Client: The target is dTDP-4-dehydrorhamnose 3,5-epimerase from Gammaproteobacteria.

Target sequence: MGESVDNIIKYISLKKISHPLGDVWHAIKSSDSEYVGFGEAYFSFIKKGKIKGWKKHKKATLNLIVPVGEIKFFAYDEEQEDKHSKLSSFTLSEENYFRLTVPSGIWLAFKGLKERNMLLNVSDYSHDPSEVEAIEIENFPINLND

Starting minibinder: HRRRRLSPVQRAFVQAAIRGYRRKHGRADVADLLALARGERGRRYLPPSTAAALDGLDDDQIAALLRQ

Here is the predicted structure of the unmutated complex.
Amino acid sequence: MGESVDNIIKYISLKKISHPLGDVWHAIKSSDSEYVGFGEAYFSFIKKGKIKGWKKHKKATLNLIVPVGEIKFFAYDEEQEDKHSKLSSFTLSEENYFRLTVPSGIWLAFKGLKERNMLLNVSDYSHDPSEVEAIEIENFPINLND
Amino acid sequence: HRRRRLSPVQRAFVQAAIRGYRRKHGRADVADLLALARGERGRRYLPPSTAAALDGLDDDQIAALLRQ
Repeated sequence: MGESVDNIIKYISLKKISHPLGDVWHAIKSSDSEYVGFGEAYFSFIKKGKIKGWKKHKKATLNLIVPVGEIKFFAYDEEQEDKHSKLSSFTLSEENYFRLTVPSGIWLAFKGLKERNMLLNVSDYSHDPSEVEAIEIENFPINLND
Repeated sequence: HRRRRLSPVQRAFVQAAIRGYRRKHGRADVADLLALARGERGRRYLPPSTAAALDGLDDDQIAALLRQ
């Protein structure tokens, strides 16, 4: 069954709870169906117009949230046969507040859209370079600079 | 006995790697492409599965990839 990247990546709306003393923005709970375990969590920053990637995790599932700024994520699944099913993009921001769950085996790149952009990643594996594949932006078959 | 072939996706990665290598180094020959397949130029060009498939091609197939 060929399945587009849109159906493999989970794109989940997150709650912002208004409060007079300061709002609470939800991120991830152990009861979420997308949660498959905890290995590490970290913040990553990206400047406006800059692109990081391409990286593919062979084991790790990533849970990505953008609480500051705006980041456009590009997901490429080399195992899909149909050209239109291989690539998709998702824009996460303070105003478009979602969690993006990226399973293992998906190539990921992302571009900063505001002056200051920060993502939170909650992964089910601790950092292990041996499970990560990387290809420079300019050497990947998808051209993100056009 | 059948010759090995690259899938369309594997071919796309190889062609992108050749273009990237030429952009950086000015040229790419058979020895360069084989070095990429064996990881001698690092993983920044090809996924490991594509590298393995490329390494399984014969000399004529390698040369044909460079002519495109």

Consultant: Every structure and outcome here is a computed prediction, not a measurement.

Client: What happens when the binder takes A16→S, R43→S, R44→L and L46→I together?

Consultant: This mutant is expected to be a much weaker binder, with no reliable placement on the target. In the starting design, A16 rests against target F140 and P141, while R44 makes a salt bridge to E136 and backbone hydrogen bonds to E136 and N139. R43 and L46 only graze the surface. No single change can be blamed.

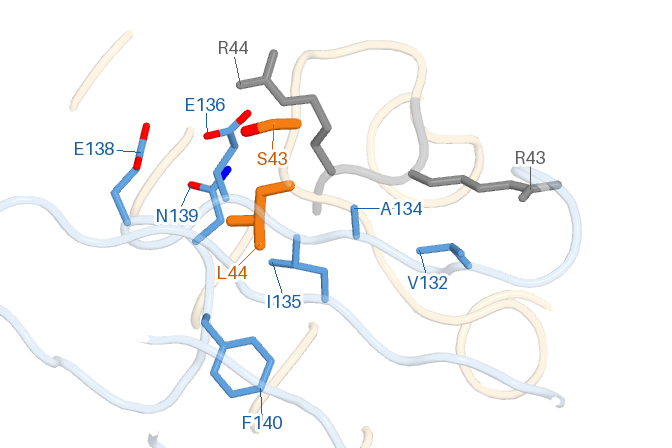
R44→L and R43→S overlaid on the starting pose near target A134, E136 and N139, with old side chains gray, new ones orange and target residues blue. Each close-up shows one of several predicted models, with close polar atoms joined by dashes; a bond that most other predictions lack is treated as absent in the text.

Client: And V9→T with R44→K?

Consultant: The pair is expected to help. Like valine, T9 sits against target E78, but it adds hydrogen bonds to E81 and K86. K44 gives up the E136 contacts and keeps the backbone bond to N139. Threonine's hydroxyl plausibly suits this charged patch, though neither change is isolated. This becomes the template, the best design so far, on which further changes are made.

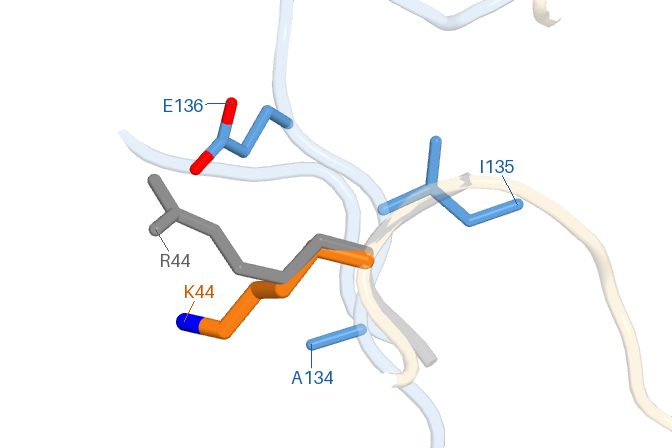
R44→K beside target A134, I135 and E136.

Client: What about L46→H?

Consultant: It is expected to hurt badly, and no dependable complex emerges. Binder L46, in a loop, only brushes target I135, so the contacts explain little. Perhaps leucine supports the loop's shape.

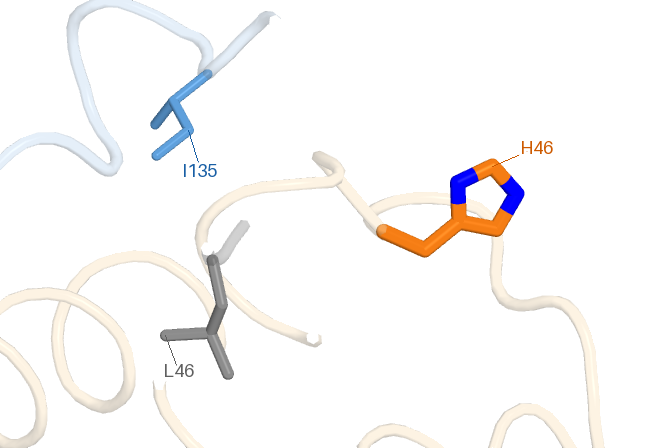
L46→H overlaid on the template's pose near target I135.

Client: How does K44→F fare?

Consultant: A much weaker binder is expected, without a convincing pose. K44, in the binder's third helix, bonds to target N139 through its backbone, which phenylalanine could also do. A rigid, nonpolar ring may fit this site worse than a flexible, polar chain.

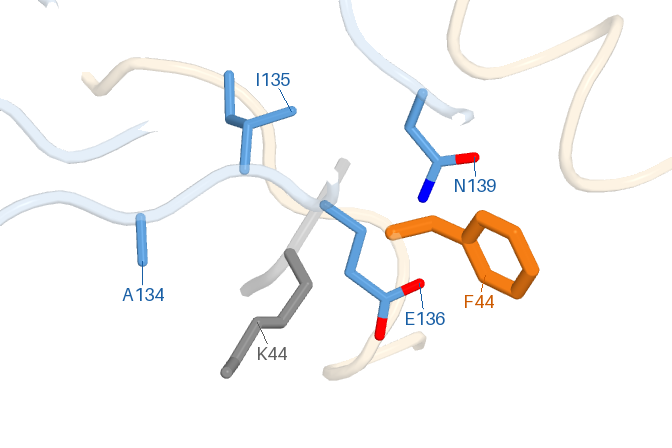
K44→F overlaid on the template's pose near target E136 and N139.

Client: And F13→K?

Consultant: That is expected to hurt greatly, leaving the binding mode unresolved. From the binder's first helix, F13 nestles against target Y76, E78, I135, F140 and P141. This mostly hydrophobic patch probably favors a broad nonpolar ring over a charged chain.

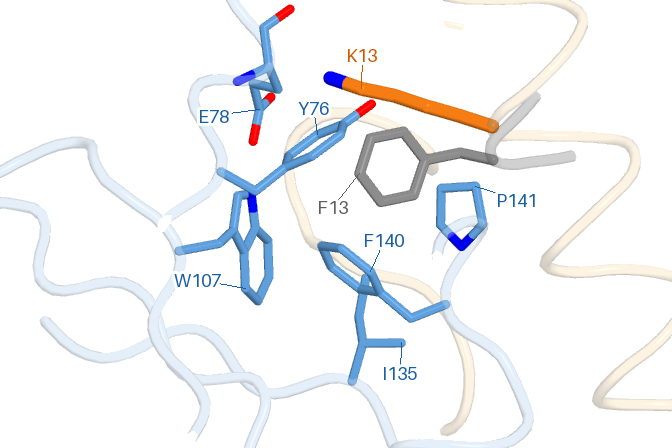
F13→K overlaid on the template's pose among target Y76, I135, F140 and P141.

Client: What does P48→S do?

Consultant: This mutant is expected to be a much stronger binder. Proline, in the binder's fourth helix, simply leans on target E133, whereas serine hydrogen-bonds to it through both backbone and side chain. Serine has a backbone NH and a hydroxyl that proline lacks, which likely explains the gain. Binder S49 also picks up a hydrogen bond to E78, while A16 loses its F140 contact. This is the new template.

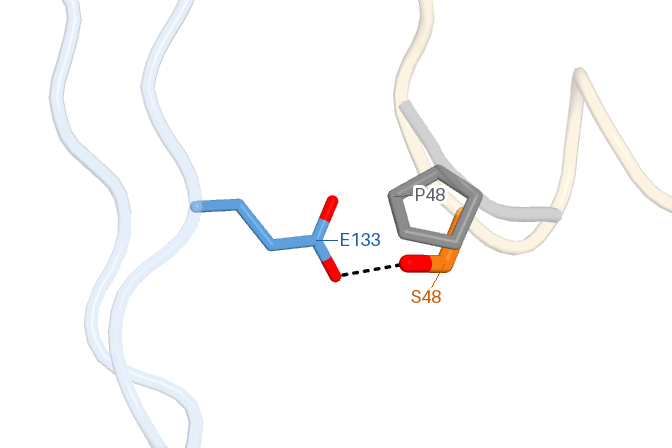
P48→S beside target E133.

Client: And next door, S49→R?

Consultant: It is expected to hurt severely, with no trustworthy pose. Arginine might seem a natural partner for target E78, but it replaces a serine already hydrogen-bonded there. The longer chain may not have room.

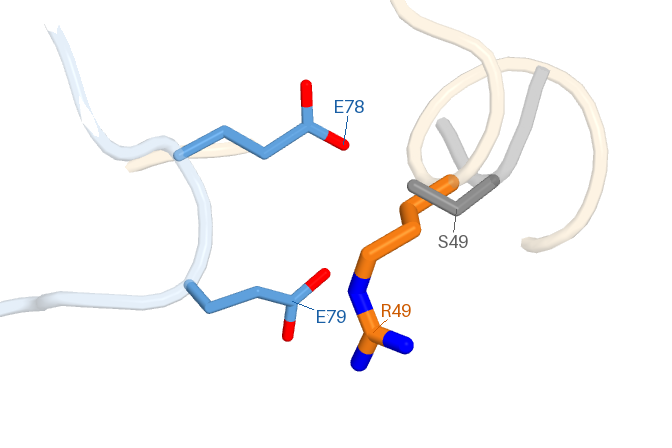
S49→R overlaid on the template's pose near target E78 and E79.

Client: Suppose we combine P8→E, F13→H, A16→Y and R43→Q?

Consultant: The combination is expected to be a far weaker binder and finds no settled position. Histidine makes the hydrophobic contact at 13 smaller and more polar, and tyrosine adds bulk where A16 meets target P141. Either could be responsible, but neither is isolated. P8 only skims E81, and R43 has no lasting contact.

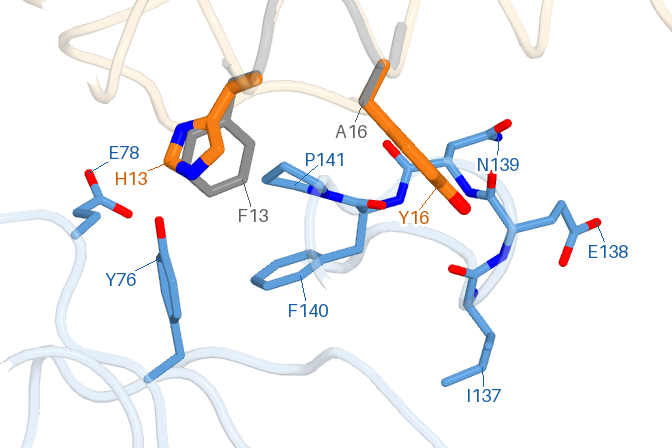
F13→H and A16→Y overlaid on the template's pose near target Y76, F140 and P141.

Client: What about T9→E with R43→L?

Consultant: Together they are expected to hurt considerably. E9 forms a salt bridge with target K86 but loses threonine's contacts with E78 and E81. Binder S7 also loses its hydrogen bond to E81, although R23 gains one to N139. Position 43 has no steady contact either way, so I suspect the new negative charge near two target glutamates. The template stays.

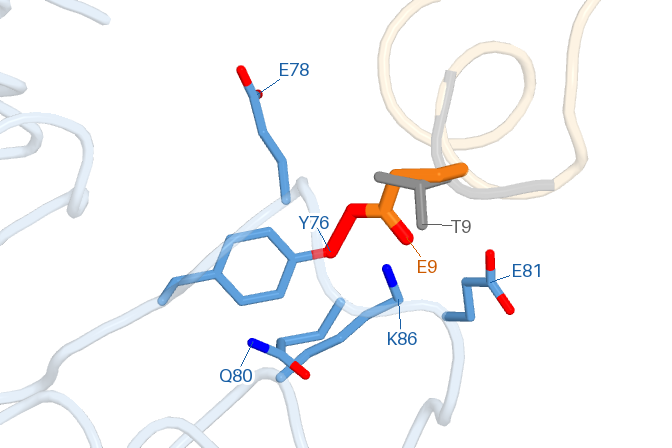
T9→E among target E78, E81 and K86.

Client: And A17→L with S48→G?

Consultant: Expect a much weaker binder, whose placement is uncertain. Glycine removes the hydroxyl that bonds to target E133 and may loosen the helix. Leucine adds bulk where A17 just reaches N139. The two effects cannot be separated.

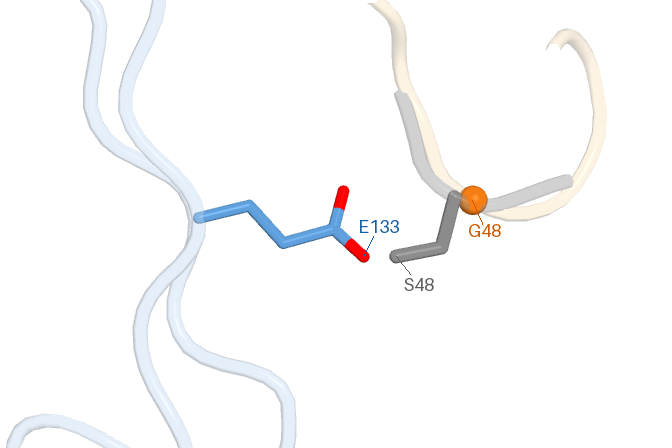
S48→G beside target E133.

Client: What does P8→E do alone?

Consultant: It is expected to make little difference. P8 only skims target E81, while E8 forms a salt bridge with K83 but sits near the like-charged E81. Attraction and repulsion may cancel. Binder R23 also gains a hydrogen bond to N139. The change is not kept.

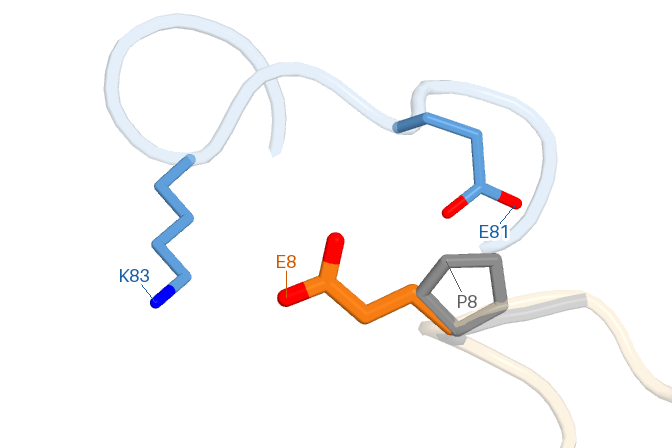
P8→E near target E81 and K83.

Client: How about F13→V with G20→L?

Consultant: These are expected to hurt badly, and no credible pose appears. Valine is hydrophobic but probably too short to span target Y76, I135, F140 and P141 as the ring does. Leucine could also crowd N139, which G20 lightly touches, so the cause remains open.

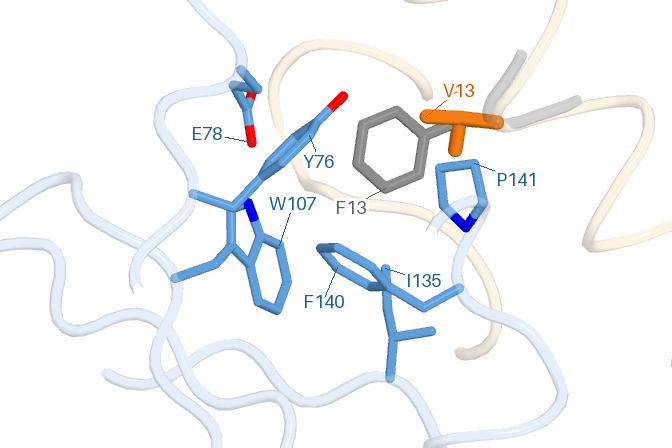
F13→V overlaid on the template's pose among target Y76, I135, F140 and P141.

Client: And A52→P?

Consultant: A weaker binder is expected. Neither residue holds a contact with the target, but binder P47 loses its contact with target E78. Proline may distort the fourth helix and shift the loop before it.

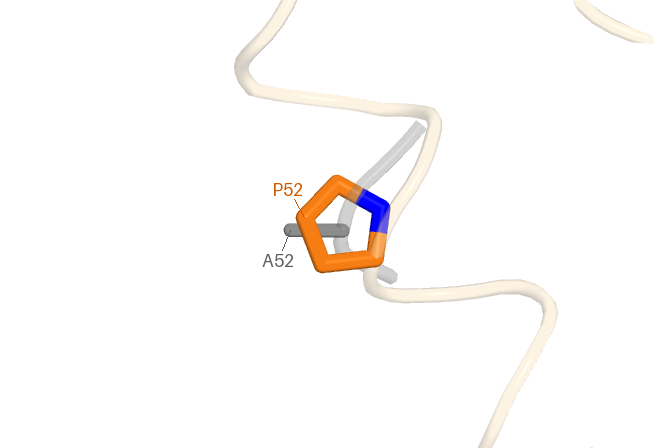
A52→P, with no target residue close enough to draw.

Client: What happens with R23→E and S48→R?

Consultant: They are expected to hurt. E23 loses arginine's hydrogen bond to the backbone of target E138. R48 keeps the backbone bond to E133 and lies against that residue, but does not replace serine's side-chain bond. Binder S7 also lets go of E81. Either change could account for the decline.

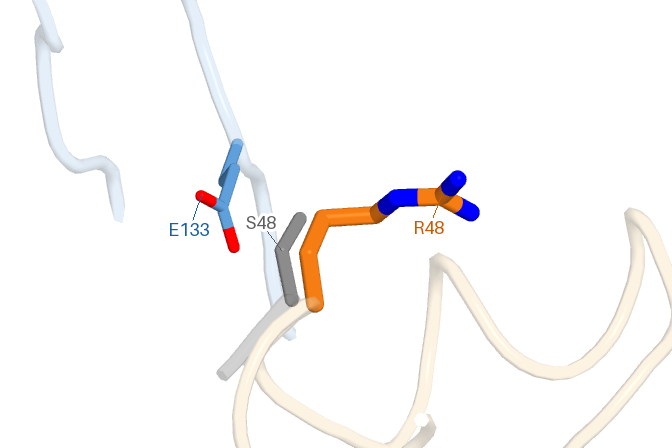
S48→R beside target E133.

Client: And T9→D?

Consultant: This mutant is expected to be a far weaker binder. Aspartate makes a salt bridge with target K86 but loses threonine's contacts with E78 and E81. The loss spreads: binder S7 parts from E81, and P47 and S49 from E78. As with glutamate, attraction to K86 apparently cannot pay for placing an acid in an acidic patch.

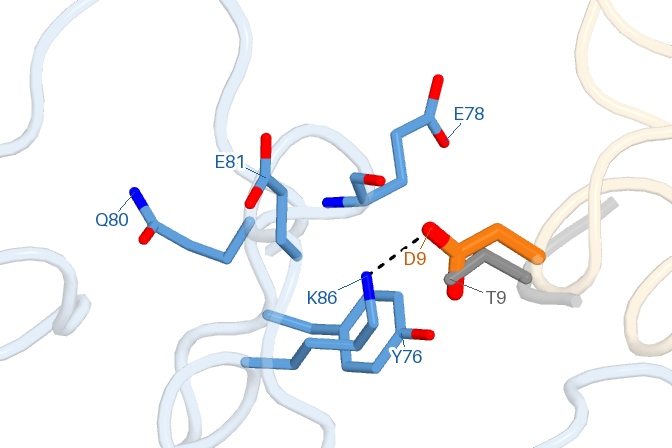
T9→D among target E78, E81 and K86.

Client: What about A12→E, R27→S, G39→E and K44→E together?

Consultant: The set is expected to help. A12 only grazes target P141, whereas E12 forms a salt bridge with K86, and T9 keeps its hydrogen bonds. Loop positions 27 and 39 have no steady target contact before or after. In this template K44 only skims A134, I135 and E136, as does E44, which also brushes N139. The salt bridge is a plausible cause, but it is not isolated. All four changes are kept.

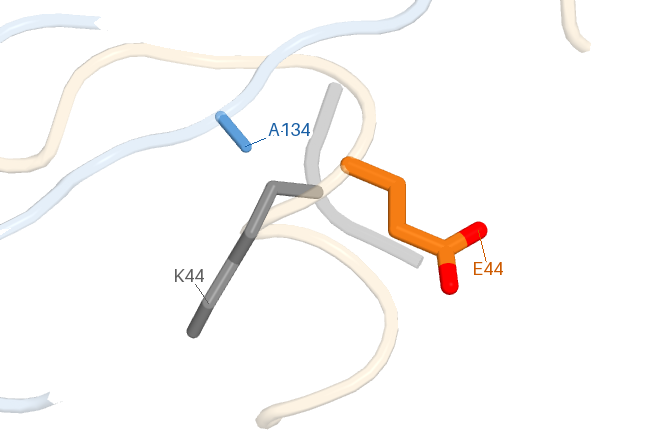
K44→E near target A134.

Client: Which design comes out best overall?

Consultant: That one, which carries V9→T, A12→E, R27→S, G39→E, R44→E and P48→S relative to the start. It is expected to be a much stronger binder than the starting design, and its interface is predicted with confidence.

Final sequence: HRRRRLSPTQREFVQAAIRGYRRKHGSADVADLLALAREERGREYLPSSTAAALDGLDDDQIAALLRQ

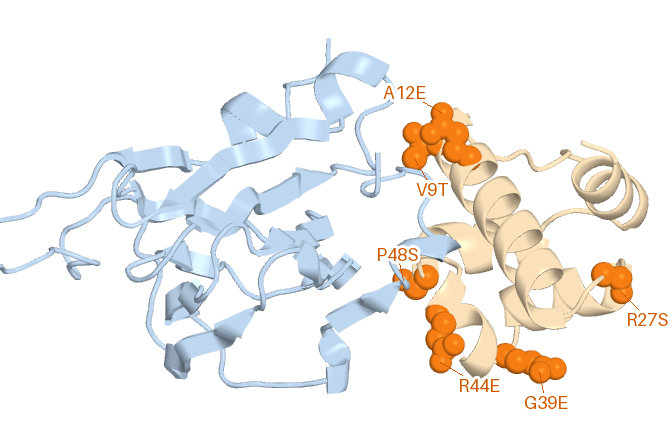
The whole final complex, with the target pale blue, the binder pale orange and side chains that differ from the start as orange spheres.

Client: So what does this target want from a binder?

Consultant: The predictions favor a hydrophobic center bordered by small hydrogen-bonding side chains. Binder F13 lays a large nonpolar ring on target Y76, I135, F140 and P141. A16 meets P141, and P47 rests on E78, W107 and I135.

Around that center, the target's glutamates pair with serine and threonine: S7 and T9 with E81, S48 with E133, and S49 with E78. R23 bonds to the backbone of E138, and Y45 lies against N139. Target K86 appears better served by an acid at binder position 12, leaving T9 in place. Position 44 accommodates flexible, polar chains of either charge.

The predictions argue against acids at 9, lysine at 13, phenylalanine at 44, histidine at 46, arginine at 49 and proline at 52. Smaller residues at 13, added bulk at 16, 17 or 20, glutamate at 23, and glycine or arginine at 48 are also suspect, though they appear only alongside other changes.